The target was a single-stranded DNA-binding protein from Burkholderiales.

Target sequence: MLEALATGKLHGTAKTQTGKNGKSFTTCKVRTPMTNGESVFVNVITFDESVGAGLLALGDGDGVALAGTLSVSTWTNRDGVAKPSIDLVASALLTVHHIRKRRQAMEPARDNEHQRLVAEYPDFGGQ

Starting minibinder sequence: SSREEFIEEMVRAILSLDEESIEKLAAQVKDEEEFKRVASEVLSRVAKRAGGNPEIKKKLIKGFLILKKHYKKQFGEENSDDLFEIFGAALA

A model of the two together, with the target as the first chain:
């Protein structure tokens, strides 16, 4: 297990559900560029209400930084190829509010080439 | 019952943060749907015992990730997308 800061762009939107004990939890996916020119998805869950509210305020393609407990594993697909699986239980949200009010930033953020480039902040996903 | 005893043994393994014991016990559940049910019950019991205690919550988070990682290894990644929702519902 690692404690980590993961940065990237929100993929789709976050969603909140109510658990069996009446408390809420929020899930999302974050797309993170890798040094090999490819992107990976970080599967995010949070049980912190303020982190969840912050994620719900973000839209597809918004920049996000999340701190928490990181689990990295590998699995092998049916072709025998090893694939990464990255899970984060987030306890803190550090975001420069990239506001949906700046709509032109959302349109360029749909460019997959931008997903491969180093984000404005260094990518800490491997640290 | 032996199922009840097994569930409580897993709960104790998470509360002691004994990763080796958690993985050994998890490996004994060979059926995928039973694993989801057992793991959800285990996580729910640990969550109830946590009651706001931050040290038990840390163990719960780590146990949750260990069980999800084991599921992917034993049953494959392609069916793990809903585990955050299933296990998350047990924790919350």
């Amino acid at each position: 297990m690692l404690e980590a800061l993961a940065t990237g762009k929100l993929h789709g939107t976050a969603k909140t559900q109510t658990g069996k004990n009446g408390k809420s939890f929020t899930t999302c996916k974050v797309r993170t560029p890798m040094t090999n020119g490819e992107s990976v998805f970080v599967n995010v869950i949070t049980f912190d209400e303020s982190v969840g509210a912050g994620l719900l305020a973000l839209g597809d393609g918004d920049g996000v930084a999340l701190a928490g407990t990181l689990s990295v594993s590998t699995w092998t697909n049916r072709d025998g190829v090893a694939k990464p699986s990255i899970d984060l239980v987030a306890s803190a949200l550090l975001t420069v509010h990239h506001i949906r009010k700046r709509r032109q930033a959302m349109e360029p953020a749909r460019d997959n080439e931008h997903q491969r480039l180093v984000a404005e902040y260094p990518d800490f996903g491997g640290q | 019952s032996s199922r009840e005893e097994f569930i409580e043994e897993m709960v104790r393994a998470i509360l002691s943060l004994d990763e080796e014991s958690i993985e050994k016990l998890a490996a004994q559940v060979k059926d995928e749907e039973e694993f989801k049910r057992v793991a959800s019950e285990v996580l729910s019991r640990v969550a109830k015992r946590a009651g706001g205690n931050p040290e038990i919550k840390k163990k719960l988070i780590k146990g949750f990730l260990i069980l999800k990682k084991h599921y992917k290894k034993q049953f494959g990644e392609e069916n793990s997308d809903d585990l955050f929702e299933i296990f998350g519902a047990a924790l919350a």

Every structure and binding outcome described here was computed rather than measured.

## Mutant 1: K62L/K69L

The binder mutations K62L/K69L were predicted to be strongly deleterious relative to the baseline, the best design so far, which here was the starting sequence. Both leucines lay on helix 4. L62 pressed more closely against target M1 than the lysine had, and L69 kept the contact with target S73. Elsewhere, however, binder I61 and F64 left target F47, and binder E77 lost its hydrogen bond to target S85. Neither mutation could be blamed individually.

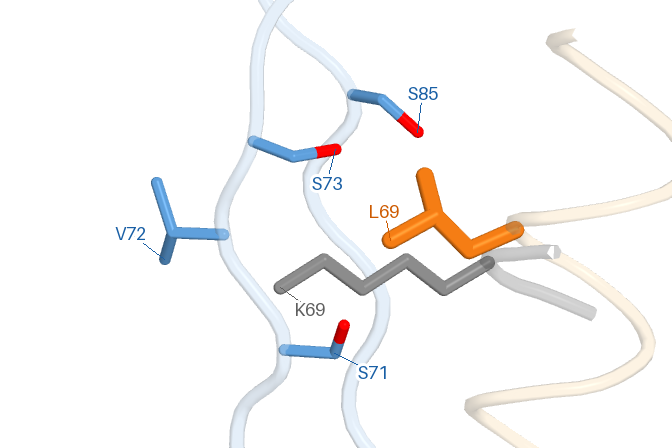
K69L near target S71, V72, S73 and S85, with the old side chain in gray, the new one in orange and target residues in blue. Each close-up shows one of several predicted models, with close polar atoms joined by dashes; the text follows the consensus of the predictions, so the two can differ.

## Mutant 2: K68R/F84V

K68R/F84V was predicted to bind far more weakly, and could not be placed reliably on the target. In the baseline, K68 on helix 4 formed a salt bridge with target D87, while F84 on helix 5 covered target N43, V44, I45 and D87. Valine probably left much of that surface bare, and arginine, although still positive, may have fitted differently.

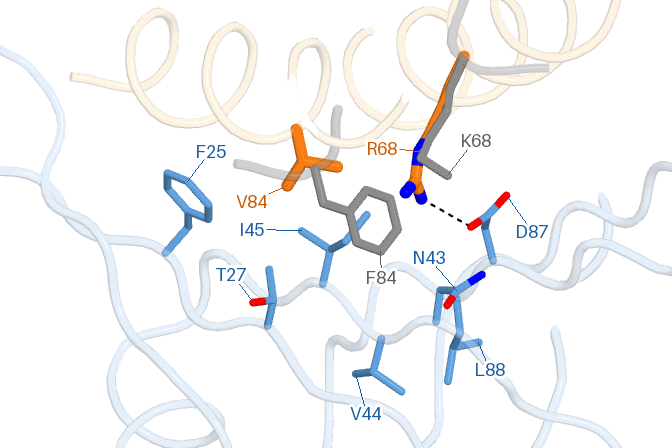
F84V and K68R, with target residues including N43, V44, I45 and D87.

## Mutant 3: D31T/K72V

With D31T/K72V, the binder was predicted to bind more tightly. Loop position 31 made no lasting target contact with either residue. On helix 4, K72 had hydrogen-bonded to target S85 and paired with target D87; V72 instead rested against target W75 and S85, plausibly giving the indole ring a suitable nonpolar neighbor.

The surroundings adjusted too. Binder K62 met target M1, E77 gained a hydrogen bond to target N43, and F87 reached target I45, while binder I61 and F64 left target F47 and F64 also left target I45. K72V was the likelier contributor, but was not tested alone. Both mutations were carried into the new baseline.

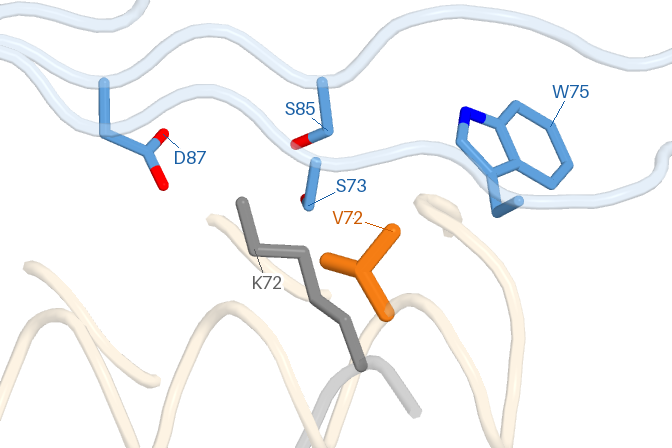
K72V beside target S73, W75, S85 and D87.

## Mutant 4: K68M/E78F

K68M/E78F was expected to hurt badly, and the model found no dependable binding arrangement. Methionine resembles lysine in length but lacks the charge needed for the salt bridge to target D87. Loop residue E78 had no consistent target contact in this baseline, so position 68 was the more obvious suspect.

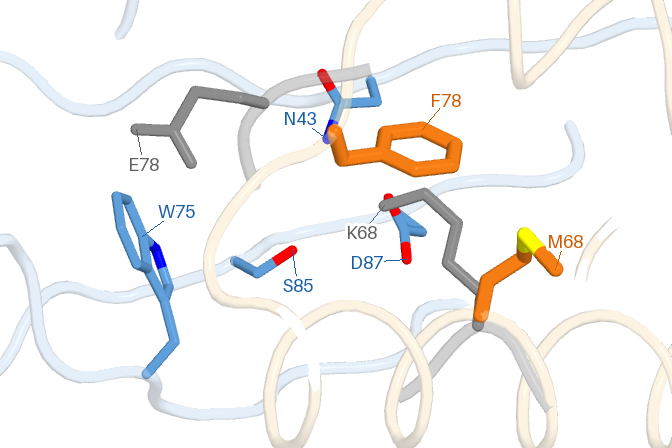
E78F and K68M overlaid on the baseline pose, with target N43, W75, S85 and D87.

## Mutant 5: L91I/A92L

The predicted effect of L91I/A92L was neutral. At the end of helix 5, isoleucine preserved the contact with target F47. The terminal L92 lay against target K23, S24, F25 and F47, with a backbone hydrogen bond to target N21 replacing the one to K23. Binder F64 gained contact with target I45 and F84 with target T27, but binder F87 left target I45 and F47, and D81 lost its salt bridge to target K29. Gains and losses apparently balanced, and the baseline was retained.

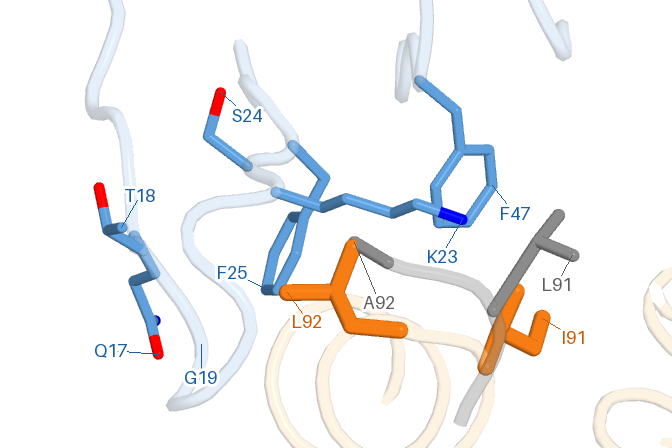
A92L and L91I, with target residues including K23, S24, F25 and F47.

## Mutant 6: S44D/A89K

S44D/A89K was predicted to be beneficial. On helix 3, S44 had only grazed target K20, whereas the negative D44 formed a salt bridge with it. On helix 5, K89 kept the alanine's backbone hydrogen bond to target K20 and added contacts with target G19 and F25, presumably through the hydrocarbon portion of its long side chain. Either change could have supplied the gain, and both joined the baseline.

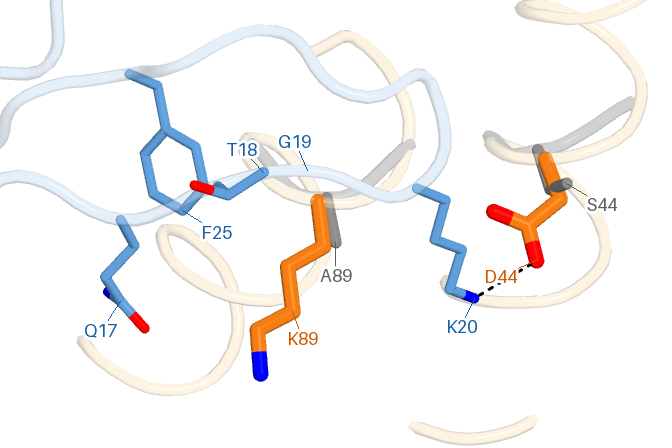
A89K and S44D near target Q17, T18, G19, K20 and F25.

## Mutant 7: K69Q/E85I

K69Q/E85I left predicted binding essentially unchanged and was not adopted. Q69 stayed against target S73 and added a hydrogen bond to target S71, as suits an amide among hydroxyl groups. On helix 5, glutamate and isoleucine at position 85 both merely brushed target Q17 and F25.

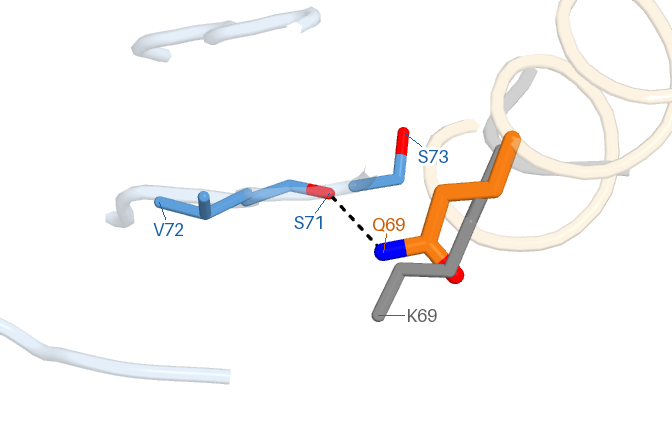
K69Q beside target S71, V72 and S73.

## Mutant 8: K57R/K69Q

K57R/K69Q was predicted to be neutral, so the baseline stood. R57 on helix 4 reached just to the edge of target F47, which the lysine had not steadily touched. Q69 again hydrogen-bonded to target S71, and binder E85 gained a salt bridge to target K15. Together with the preceding mutant, this suggested that position 69 did not need its charge, and that an extra hydrogen bond need not bring an advantage.

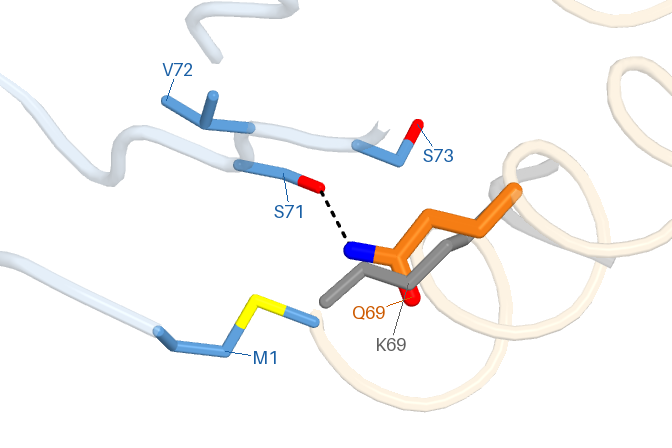
K69Q with target M1, S71, V72 and S73.

## Mutant 9: K68L/L91M

Much weaker binding was predicted for K68L/L91M, whose position on the target became uncertain. Methionine kept position 91, formerly against target F47, hydrophobic. Leucine at 68, by contrast, removed the positive partner of target D87, repeating the loss of charge in K68M and offering the likelier explanation.

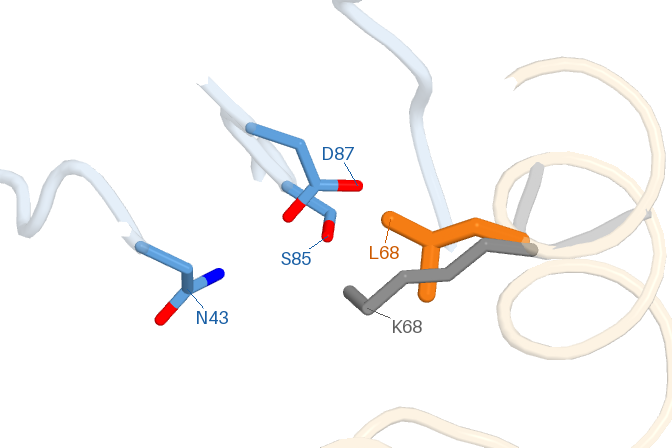
K68L overlaid on the baseline pose, with target N43, S85 and D87.

## Mutant 10: K62Y/E78D

K62Y/E78D was expected neither to help nor to hurt, and was not kept. The tyrosine ring extended position 62's contact from target M1 to target T69. Meanwhile binder E78, which in this baseline formed a salt bridge with target R78, became a shorter aspartate that hardly reached it. The changes may have offset each other, or each may have mattered little.

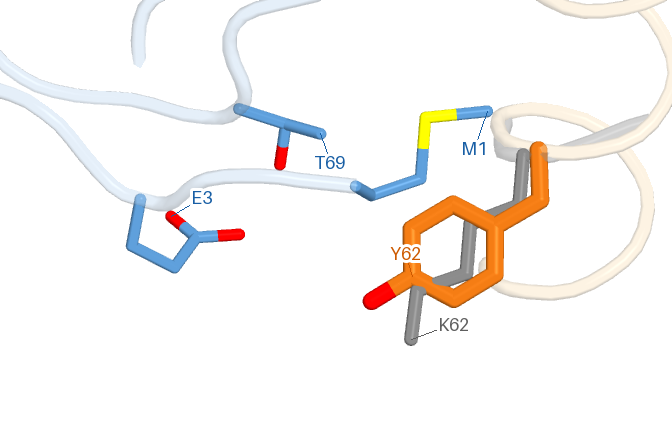
K62Y near target M1, E3 and T69.

## Mutant 11: K73D/G88V

K73D/G88V was predicted to be highly deleterious, and no trustworthy complex emerged. K73 on helix 4 had only skimmed target T74. G88 on helix 5 had sat just within reach of target G19, F25, I45 and F47, where a branched valine may have found no room. The charge reversal at 73 remained an alternative cause.

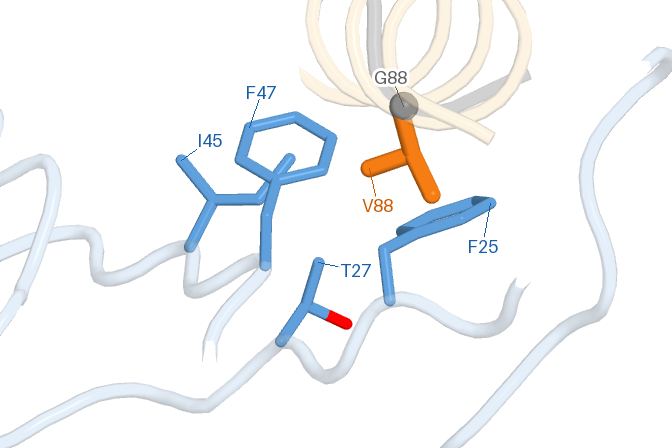
G88V overlaid on the baseline pose, with target F25, T27, I45 and F47.

## Mutant 12: I7V/L91M

For I7V/L91M, predicted binding was about the same as for the baseline, which was kept. Position 7 on helix 1 made no steady contact with the target. M91 took over the leucine's contact with target F47, although binder A90 lost its backbone hydrogen bond to target N21. This tolerance of methionine pointed to K68L as the main liability in mutant 9.

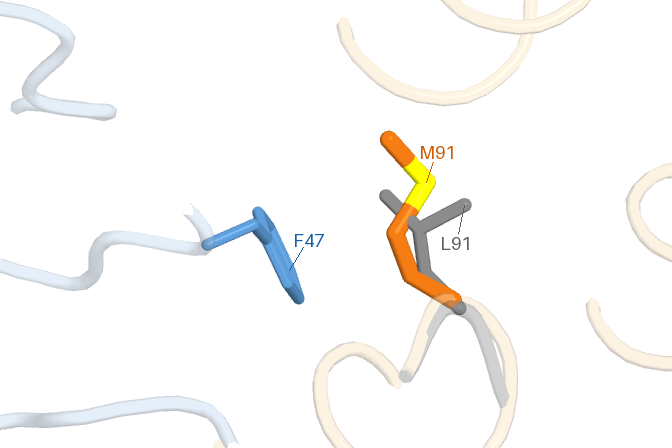
L91M beside target F47.

## Mutant 13: D44E/L65K

D44E/L65K was expected to hurt severely. E44 preserved the salt bridge to target K20. On helix 4, however, L65 had nestled among target M1, T69, S71 and V89, and lysine retained only S71. Its binder neighbors I61 and I66 also lost target V89 and M1, respectively, while binder E77 gained a hydrogen bond to target W75. A charged side chain seemed poorly suited to this partly hydrophobic patch.

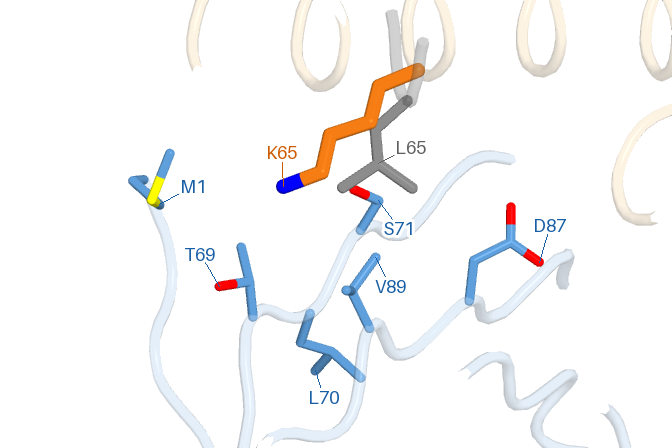
L65K among target M1, T69, L70, S71, D87 and V89.

## Mutant 14: L65V/L91M

L65V/L91M was predicted to bind more weakly. M91 still met target F47, but V65 reached only target S71, and binder I61 and I66 again lost their contacts. New polar interactions, from binder K68 to target S85 and binder E85 to target K15, did not compensate. Because L91M had been tolerated earlier, the shorter valine was probably responsible: hydrophobicity alone appeared insufficient at 65.

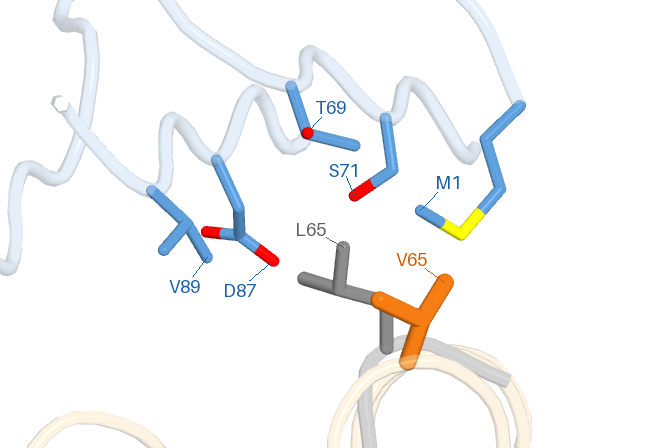
L65V among target M1, T69, S71, D87 and V89.

## Mutant 15: G76L/E85L

The model predicted G76L/E85L to be strongly deleterious. L76, in the loop after helix 4, made only glancing contact with target W75, as glycine had, and with target T76. L85 settled against target F25. Yet the whole binder shifted: its E77 lost the contact with target W75 and the hydrogen bond to target S85, and its K89 left target G19. Since isoleucine had been tolerated at 85, the loop may have depended on glycine's backbone freedom.

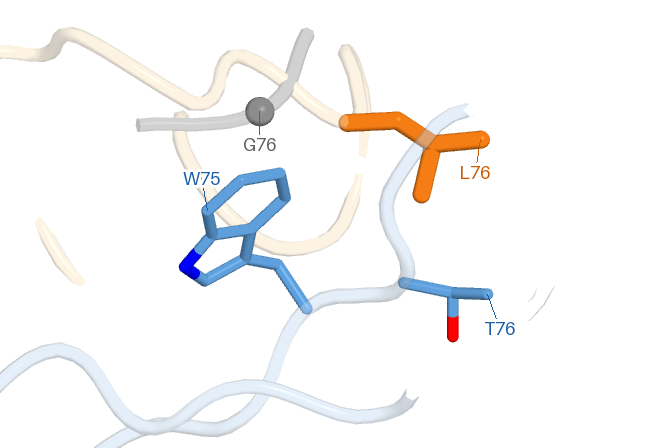
G76L near target W75 and T76.

## Mutant 16: K68E/E77D

K68E/E77D was predicted to bind far more weakly. E68 placed a negative charge beside target D87, turning an attraction into a likely repulsion. In the loop, the shorter D77 still touched target W75 but lost the glutamate's hydrogen bonds to target N43 and S85. Binder A90 also lost its bond to target N21. Both mutations plausibly contributed.

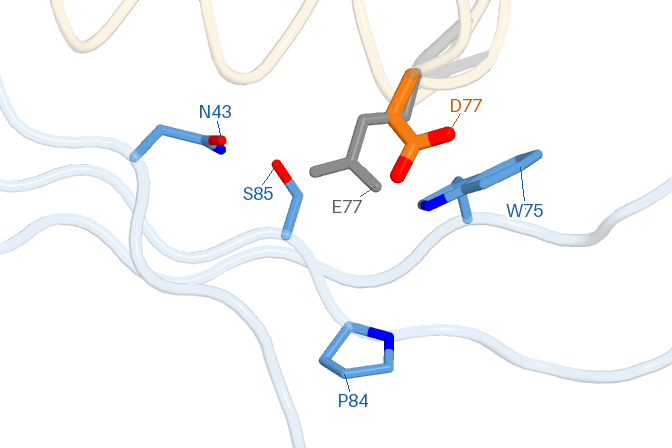
E77D with target N43, W75, P84 and S85.

## Mutant 17: L65W/L91W

A large loss in predicted binding accompanied L65W/L91W. W91 maintained contact with target F47, but W65, despite its size, kept only target S71, and binder I61 and I66 lost target V89 and M1. Added polar contacts, including binder K68 with target S85 and binder E85 with target K15, did not rescue it. The bulky ring probably could not fit where leucine had, although W91 may have shared the blame.

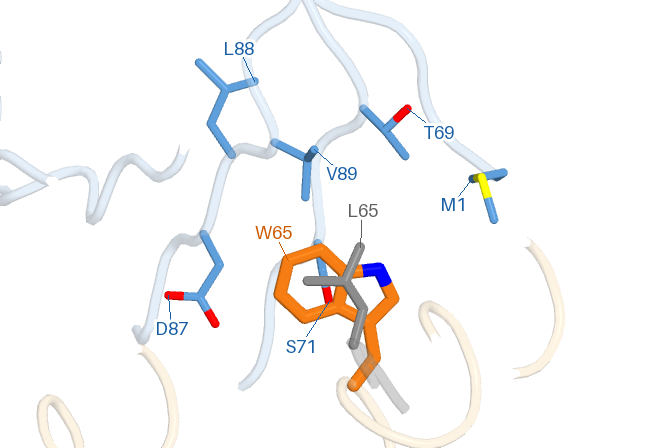
L65W among target M1, T69, S71, D87, L88 and V89.

## Mutant 18: L65Q/K69A

L65Q/K69A was predicted to be deleterious. The polar Q65 retained only target S71, binder I66 lost target M1, and the small A69 scarcely reached target S73. Although the mutations were not separated, every replacement of L65 had given up the same contacts, suggesting that leucine's shape and nonpolar character both mattered.

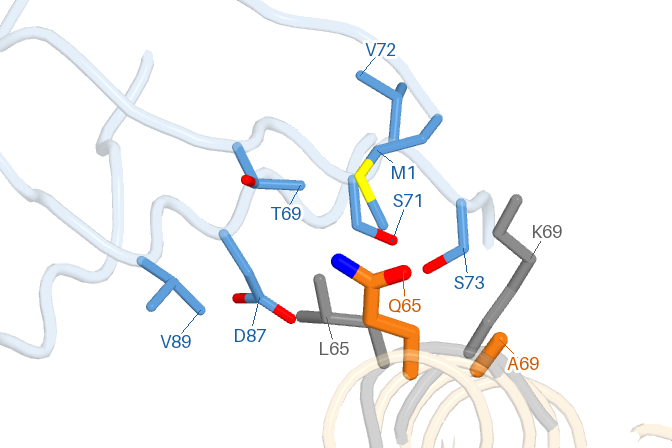
L65Q and K69A, with target residues including M1, T69, S71, S73 and V89.

## What the target wants from a binder

The best design was mutant 6, which carried D31T/S44D/K72V/A89K. It had a confidently modeled interface and was predicted to bind more tightly than the starting design.

Final sequence: SSREEFIEEMVRAILSLDEESIEKLAAQVKTEEEFKRVASEVLDRVAKRAGGNPEIKKKLIKGFLILKKHYVKQFGEENSDDLFEIFGKALA

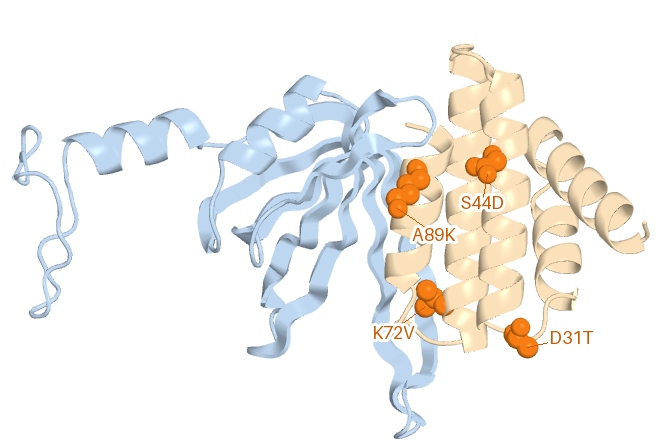
The final complex, with the target in pale blue, the binder in pale orange and side chains that differ from the start as orange spheres.

On binder helix 4, the predictions favored leucine at 65, against target M1, T69, S71 and V89, and lysine at 68, paired with target D87. Every mutant altering either position fared worse, though each carried a second mutation. A small hydrophobic valine at 72 suited target W75, and glutamate at 77 had the reach to hydrogen-bond with target N43 and S85.

On binder helix 5, the favored design placed aromatic F84 and F87 over the target surface around I45, with a hydrophobic residue at 91 against target F47; leucine, isoleucine and methionine all served there. The predictions also favored combining an acidic residue at 44, opposite target K20, with lysine at 89, alongside target G19 and F25. Binder positions 62, 69, 85 and 92 accepted some variation, although paired leucines at 62 and 69 fared badly.

The predictions argued against removing or reversing the charge at binder position 68, and against smaller, bulkier or polar replacements at 65. More tentatively, they disfavored shortening binder E77 or F84 and adding side chains at binder G76 or G88.